# Shaping a minibinder against the DNA repair protein RecO

An isoleucine on a helix of RecO, a DNA repair protein from Candidatus Saccharibacteria, offered a nonpolar knob for a binder to pack around. Leucines lay nearby, and beyond them were charged helical residues and a stretch of strand with backbone groups available for hydrogen bonding.

Target sequence: MSDIKTEAIVLKRVNYNEGDRIVTFLTPDGRVSGIAKGARREKSKLAGGIEMFCLSKIVVHQRDTKKTESESEQFGVLTSAKAIEFYQNIISDLEALELASNFLKQISRITQHISSAELFSLTRQTLYFLNQFYLDQNRRQLIAIYFKLNLAKISGEEINVFYDSNNQKLEPNATYDWDDFEKVFVRRPDQSGSIDQNVIKILRLILSTNLGVVLKIKNLTPFLPMLSHIAA

Starting minibinder, 80 residues: MKKKFKEFSEEDKEKVKELLKIALEDEGNAEKNAKKVIKALEESEEPLDAKELIKILLDLGLQDFNVKALRKIVKIIDEN

Computed backbone of the complex, before any changes:
Amino acid sequence: MSDIKTEAIVLKRVNYNEGDRIVTFLTPDGRVSGIAKGARREKSKLAGGIEMFCLSKIVVHQRDTKKTESESEQFGVLTSAKAIEFYQNIISDLEALELASNFLKQISRITQHISSAELFSLTRQTLYFLNQFYLDQNRRQLIAIYFKLNLAKISGEEINVFYDSNNQKLEPNATYDWDDFEKVFVRRPDQSGSIDQNVIKILRLILSTNLGVVLKIKNLTPFLPMLSHIAA
Amino acid sequence: MKKKFKEFSEEDKEKVKELLKIALEDEGNAEKNAKKVIKALEESEEPLDAKELIKILLDLGLQDFNVKALRKIVKIIDEN
């Protein structure tokens, strides 16, 4: 029997019995599930730490570490949950809510196969800044682009922002088109491509720095349609 | 003044019920989930606005939404 003490973000909550919840968390070390006994009752000390769209510090008491052949995640009894960061502006806007729900859905799917601190960091940054910019359409779009590209990177599907379809170095004075199927830049002659060095520079920054820095880049609005297309 | 859901006309309640089936179609078992939401809305003593609707959905463990349908529900709520 051991305790798991960690920072966590709620991925999913399921009502269980008359007053309980089963909660699935993302942590830096992977997925952790626990039963939050009495969490739906008025005097619950756990309820505030297991809200959707918050970062919490949790303690899960794990009964037996022996796993069945079908289990890939840890399960226990939630004994403590204290919210550290609150992202509750997200539920005040349906577009922000849709984005956040989609982010968590994709994270939940990926965490069945991948466990990393980078995935936790991506999720935390994404929710934090979506909460800060929940009414800002352009910044929400940039956050979504950042999420998709970095999730692909963490999953081993990073796009190549240095070499084209012929394995030639991307050149500042060349133009390219994006191949949706191969996920690669294709060089076009005579400046006929729709993608120039500005888009490529922005993609390199998105893939190499944190979201807070990316959100400070000025004059991105004209590039958002192409960035969103490439990140799709 | 925002009304409680139980104070809505039967016409508006039925529109909300049908839109909930659409809003929750990706959750699976949309009819059962729409009925759970309607029951929670009828039992609520809080004035209904968009935020209260979303809280009820999340408290029921529903988080995969068709936002176009949700926006139509919110429009009905705002008109009451």

All structures and outcomes were computed rather than measured, with each effect judged by comparing predicted interfaces.

In the starting model, the binder's third helix lay against that isoleucine, target I91, and reached across to the strand bearing target R13 and N15. The following loop contacted both the strand and the helical surface, and the binder's fourth helix met target L94, E95 and E98. Every mutation below was made in the binder, on the current lead, meaning the best design up to that point.

## The edges of the interface and the helical face

The first mutant carried L60Q, at the end of helix 3, where the leucine only grazed target N15. Against RecO, this form was predicted to perform better than the starting design. The glutamine made equally little contact with N15, so the contacts did not explain the gain, although an amide may suit this polar margin better than a hydrocarbon. The mutant became the current lead, and L60Q was carried forward.

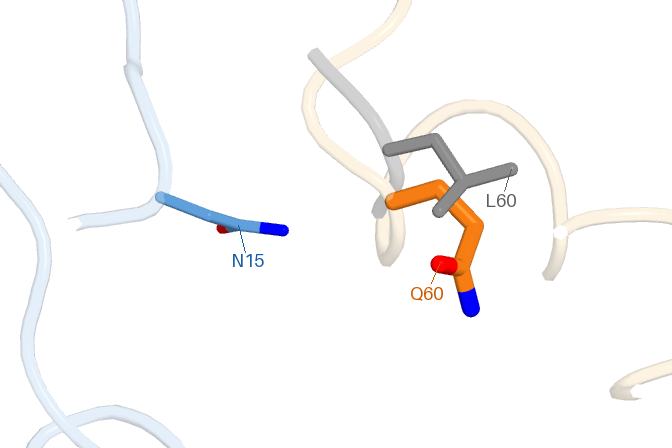
L60Q beside target N15, with the old side chain in gray, the new one in orange and the target's residues in blue. The close-ups each come from a single predicted structure, whose polar contacts are dashed; the discussion ignores those that don't recur across predictions.

R71L changed a helix 4 arginine that rested on target L94 and formed a salt bridge with target E95. With this mutation modelled, the current lead remained the better binder. The leucine still lay against L94 but had no charge to pair with the glutamate. Arginine offers both a nonpolar stem and a charged tip, and losing the tip probably accounted for the decline.

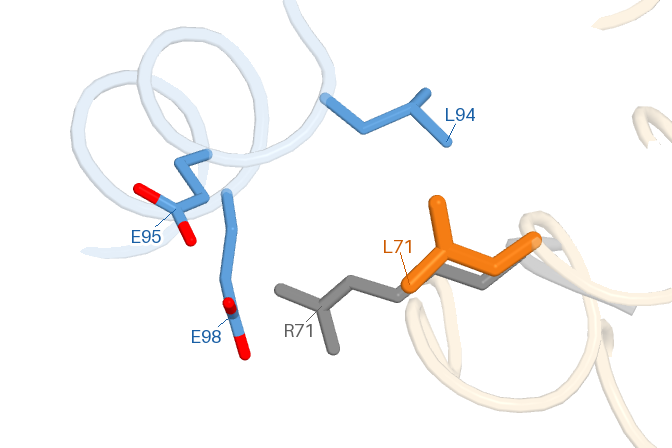
R71L with target L94, E95 and E98.

K55N+L70T altered both contacting helices, shortening the helix 3 lysine that lay on target I91 and the helix 4 leucine that lay on target L94. Introducing the pair gave much looser predicted binding. The mutant could not be placed reliably on RecO, so its contacts were unknown. Small polar side chains presumably covered these nonpolar residues poorly, but the blame could not be assigned to either mutation.

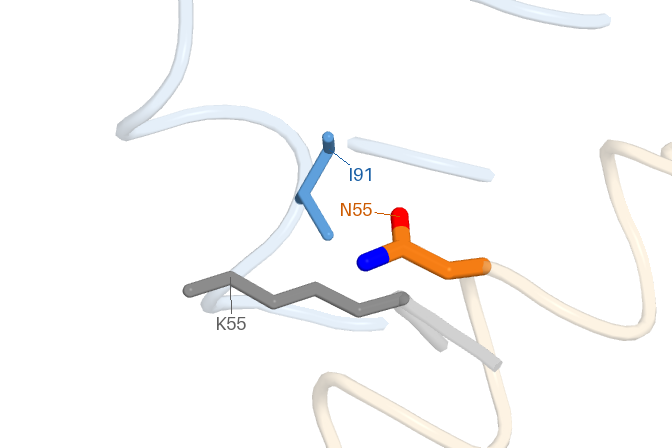
K55N with target I91.

Q60H returned to the end of helix 3, where the glutamine was barely within reach of target N15. Predicted affinity for this mutant fell sharply. The histidine was just as marginal a contact, while binder I54 drew away from target L94. A rigid ring at the end of the helix may have disturbed its seating, but the contacts gave no clear reason for so large a loss.

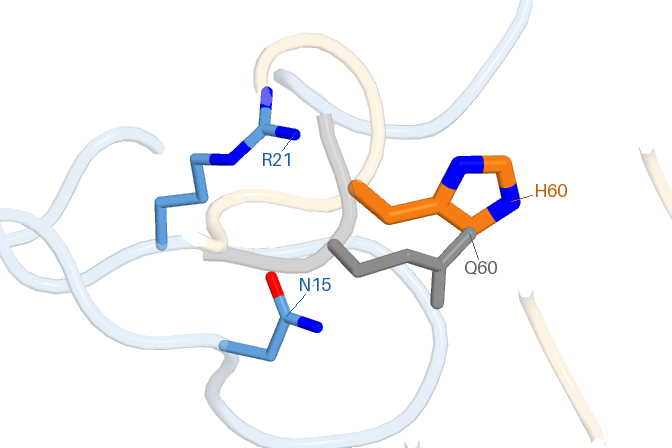
Q60H near target N15 and R21.

## The nonpolar center

L58Y replaced a helix 3 leucine that sat against target M52 and made a backbone hydrogen bond to target R13. The tyrosine form was predicted to perform far worse than the current lead. Its ring touched target M52, F53 and L97, and it hydrogen bonded to target S101. However, the bond to R13 disappeared, as did the backbone bond from binder D59 to target R21 and the packing of binder I54 and F65 on target L94 and L97, respectively. The larger residue probably gained its own contacts by displacing its neighbors.

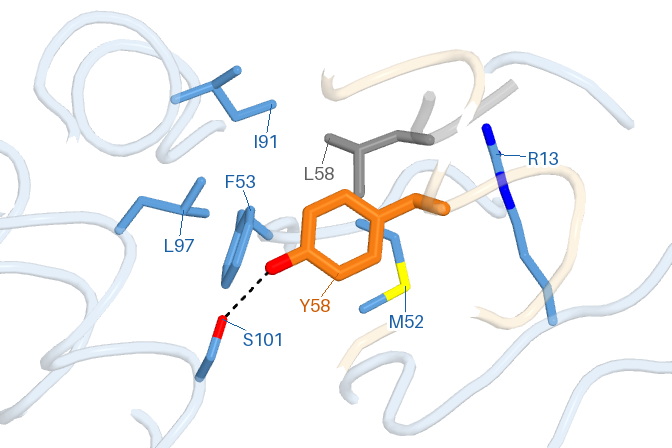
L58Y among target R13, M52, F53, I91, L97 and S101.

I54V trimmed a carbon from a helix 3 isoleucine nestled among target I91, L94 and L97. With this change, the current lead was roughly matched as a predicted binder. Valine kept I91 and L97 and gave up L94, suggesting that this last contact was dispensable for position 54. The current lead retained its isoleucine.

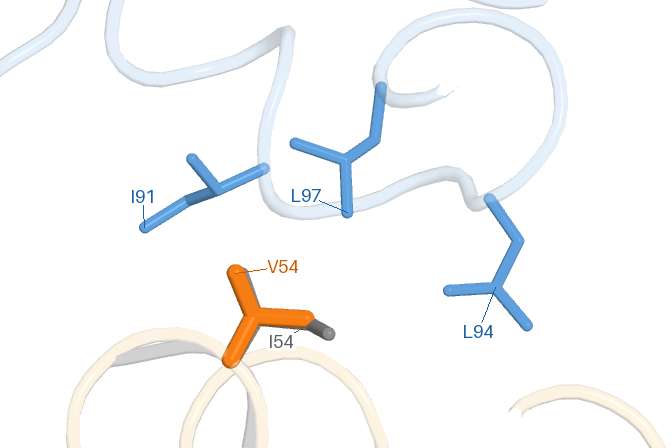
I54V with target I91, L94 and L97.

L58K put a lysine in place of the leucine that contacted target M52 and bonded through its backbone to target R13. Making this mutation greatly loosened predicted binding, and no dependable bound arrangement emerged. A likely reason was the cost of burying a charge against methionine, perhaps compounded by repulsion from the target arginine.

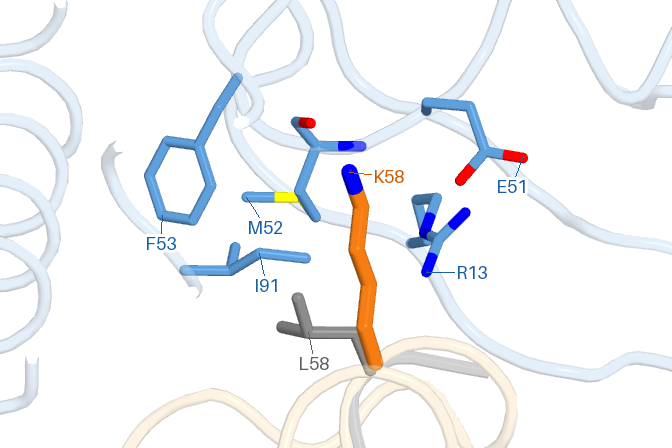
L58K, overlaid on the earlier design's pose, with target R13, E51, M52, F53 and I91.

L70Y exchanged the helix 4 leucine resting on target L94 for an aromatic residue. Computed affinity dropped steeply. The tyrosine still touched L94 but found no new partner, and binder I54 lost its contact with that leucine. Since I54V had shed the same contact harmlessly, a poor fit of the bulky ring was the more plausible cause.

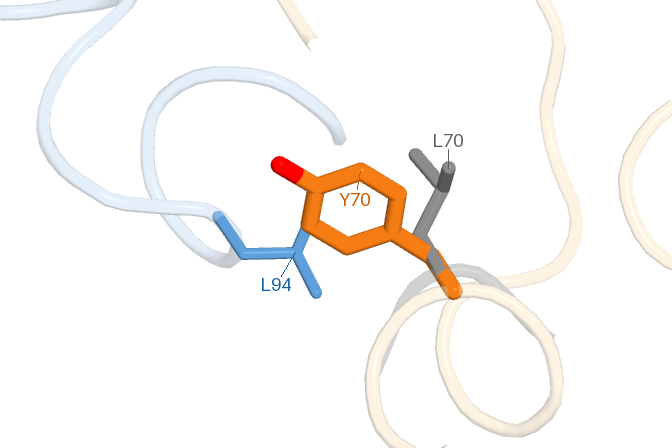
L70Y against target L94.

## The connecting loop and the target strand

K55M+G61Y changed the helix 3 lysine lying on target I91 together with a loop glycine that skimmed target R13 and N15. Against RecO, the double mutant was expected to perform far worse than the current lead. Its position on the target was too uncertain for contacts to be read. Glycine permits backbone turns that other residues adopt poorly, so tyrosine may have distorted the loop, but neither mutation was examined alone.

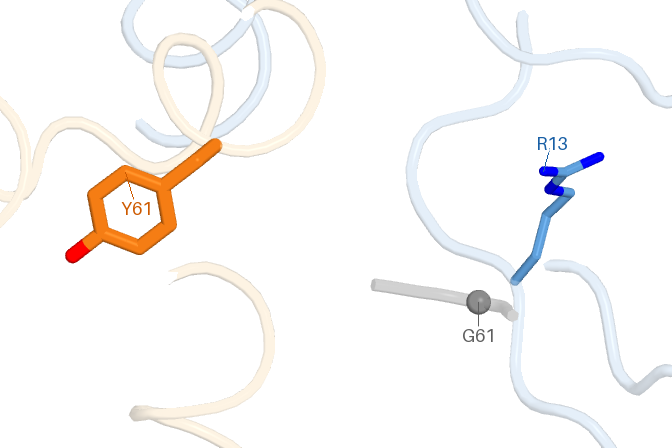
G61Y, superimposed on the earlier design's pose, beside target R13.

Q63I replaced a loop glutamine that hydrogen bonded to the backbone of target L11 and leaned on target K12. Once this mutation was made, the current lead was by far the better predicted binder. The isoleucine left the strand for target S101, where it packed and formed a backbone hydrogen bond. Binder F65 picked up target E98, while binder K51 lost target I91. An isoleucine side chain cannot hydrogen bond, so the loop had probably lost its tether to the strand.

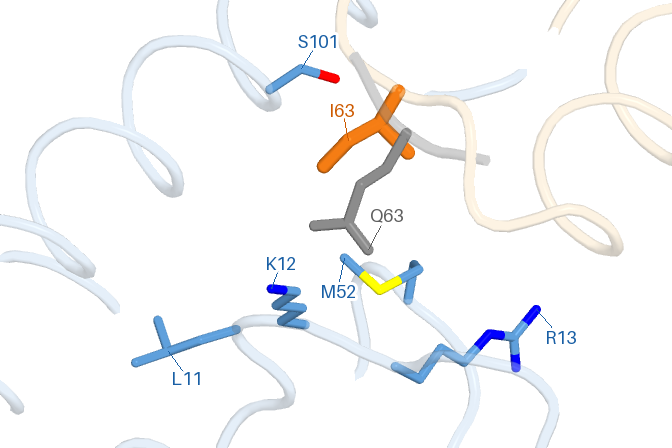
Q63I with target L11, K12, R13, M52 and S101.

## Along the faces of helices 3 and 4

K51R+I54V changed neighboring turns of helix 3, where the lysine touched target I91 and the isoleucine touched target I91, L94 and L97. Introducing both gave tighter predicted binding. The arginine stayed on I91 and added hydrogen bonds to target S92 and the backbone of target Q88, while the valine again kept I91 and L97. Because I54V alone had been neutral in the same background, the gain most likely came from the arginine and its hydrogen-bonding tip. This mutant became the current lead, carrying K51R+I54V+L60Q.

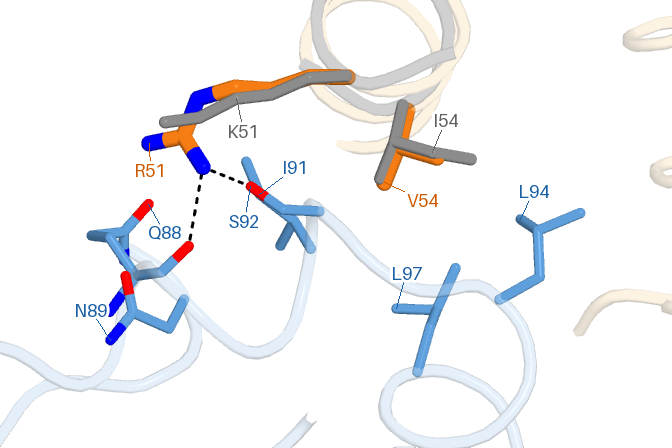
K51R+I54V with target Q88, N89, I91, S92, L94 and L97.

L58F revisited the leucine that lay against target M52 with its backbone bonded to target R13. The phenylalanine form performed worse than the current lead in the prediction. It preserved both interactions and also reached target F53, so lost contacts did not explain the result. Taken with tyrosine and lysine, it suggested that this space suited a nonpolar side chain of about leucine's size and shape.

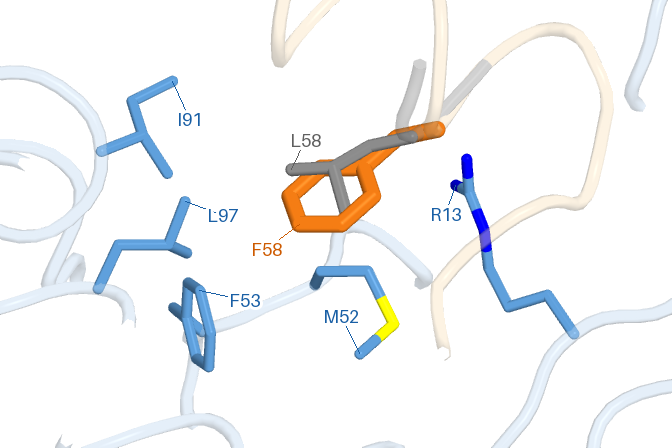
L58F among target R13, M52, F53, I91 and L97.

V67K placed a lysine on helix 4, where valine had rested against target E98. With the mutation in place, the current lead was still expected to be the better binder. The lysine lay along E98 without forming a salt bridge. It may have paid the cost of confining a flexible, charged side chain while gaining little from the opposite charge nearby.

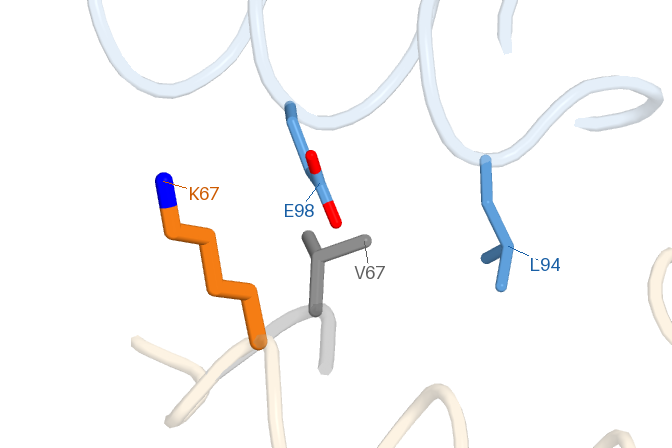
V67K with target L94 and E98.

V54L enlarged the helix 3 valine that contacted target I91 and L97. This mutation led to much weaker modelled binding. Leucine kept both partners and reached target L94, but binder D59 lost its backbone hydrogen bond to target N15. Isoleucine had touched the same residues without penalty, which pointed to shape. Valine and isoleucine branch next to the backbone, whereas leucine branches farther out and may have nudged the helix out of place.

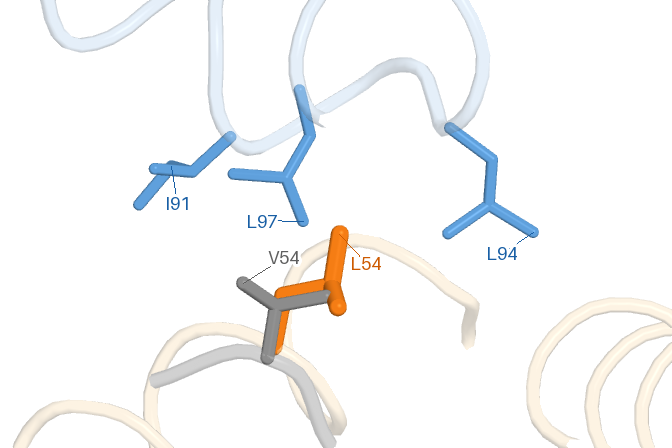
V54L with target I91, L94 and L97.

R51Q replaced the arginine that covered target I91 and hydrogen bonded to target S92 and the backbone of target Q88. Predicted affinity went down by a large margin. Glutamine kept the packing but made neither bond, and binder Q63 lost a hydrogen bond that it had been making to the backbone of target R13. This supported the inference that arginine's reach and polar tip were what mattered at position 51.

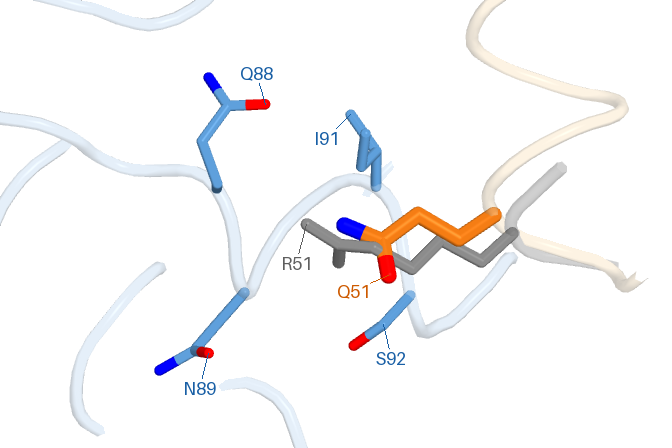
R51Q with target Q88, N89, I91 and S92.

V67F put an aromatic ring in place of the helix 4 valine that touched target E98. Predicted affinity rose sharply. Phenylalanine retained E98 and extended onto target L97 and S101, apparently filling room along the target helix that neither valine nor lysine had used. V67F was carried forward, and this mutant became the current lead.

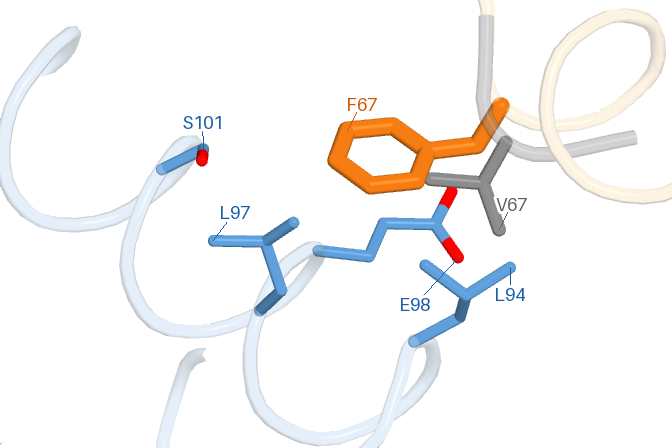
V67F with target L94, L97, E98 and S101.

L70P substituted proline for the helix 4 leucine seated on target L94. Against RecO, this form was predicted to perform far worse than the current lead. Proline still touched L94, so the contacts alone did not account for the loss. It lacks the backbone amide hydrogen that a helix uses for its internal bonds, and it probably strained helix 4 while covering the target leucine less fully.

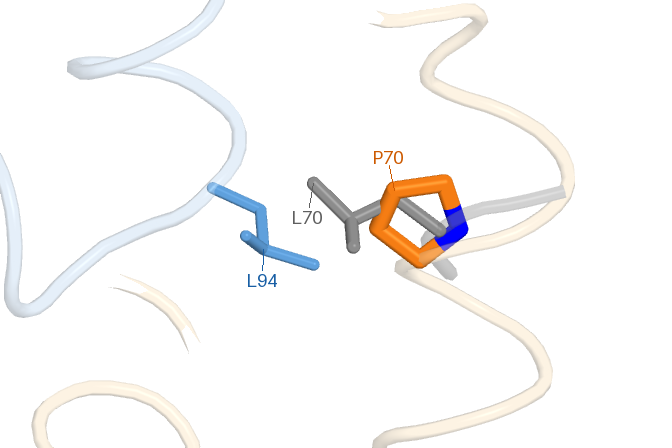
L70P against target L94.

## The interface as a whole

The best design of the series carried K51R+I54V+L60Q+V67F. It was predicted to bind far better than the starting design, and its interface was modelled with confidence.

Final sequence: MKKKFKEFSEEDKEKVKELLKIALEDEGNAEKNAKKVIKALEESEEPLDARELVKILLDQGLQDFNFKALRKIVKIIDEN

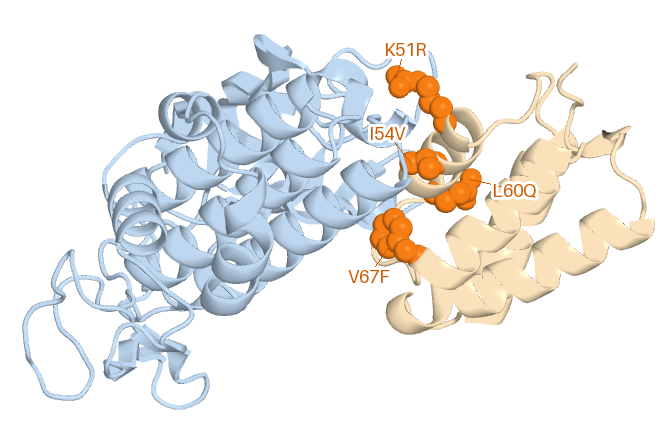
The whole final complex, with the target in pale blue, the binder in pale orange and the side chains that differ from the start as orange spheres.

The predictions favored a closely fitted nonpolar center over target M52, I91, L94 and L97. In the binder, this meant valine or isoleucine at 54, leucine at 58 and 70, and phenylalanine at 67, the only position tried where an aromatic ring helped. Binder K55 and V74 added packing on target I91 and L94, respectively, although their separate contributions were not established.

Around that center, the predictions favored long polar side chains with definite partners: arginine at binder position 51 for target Q88 and S92, arginine at 71 for target E95 and E98, and glutamine at 63 for the backbone of target L11 and R13. Glutamine was also the best residue tried at binder position 60, which made a backbone hydrogen bond to target N15 in the final model. Binder D59, bonded through its backbone to target N15 and R21, and binder D64, paired with target K105, completed the rim but were never varied.

The predictions argued against rings or a positive charge at binder position 58, leucine at 54, histidine at 60, lysine at 67, and tyrosine or proline at 70, as well as the pairs K55N+L70T and K55M+G61Y. They also penalized giving up the polar interactions at binder positions 51, 63 and 71. Added bulk was favored where the target appeared to have room for it and the binder's hydrogen bonds to the target strand stayed intact.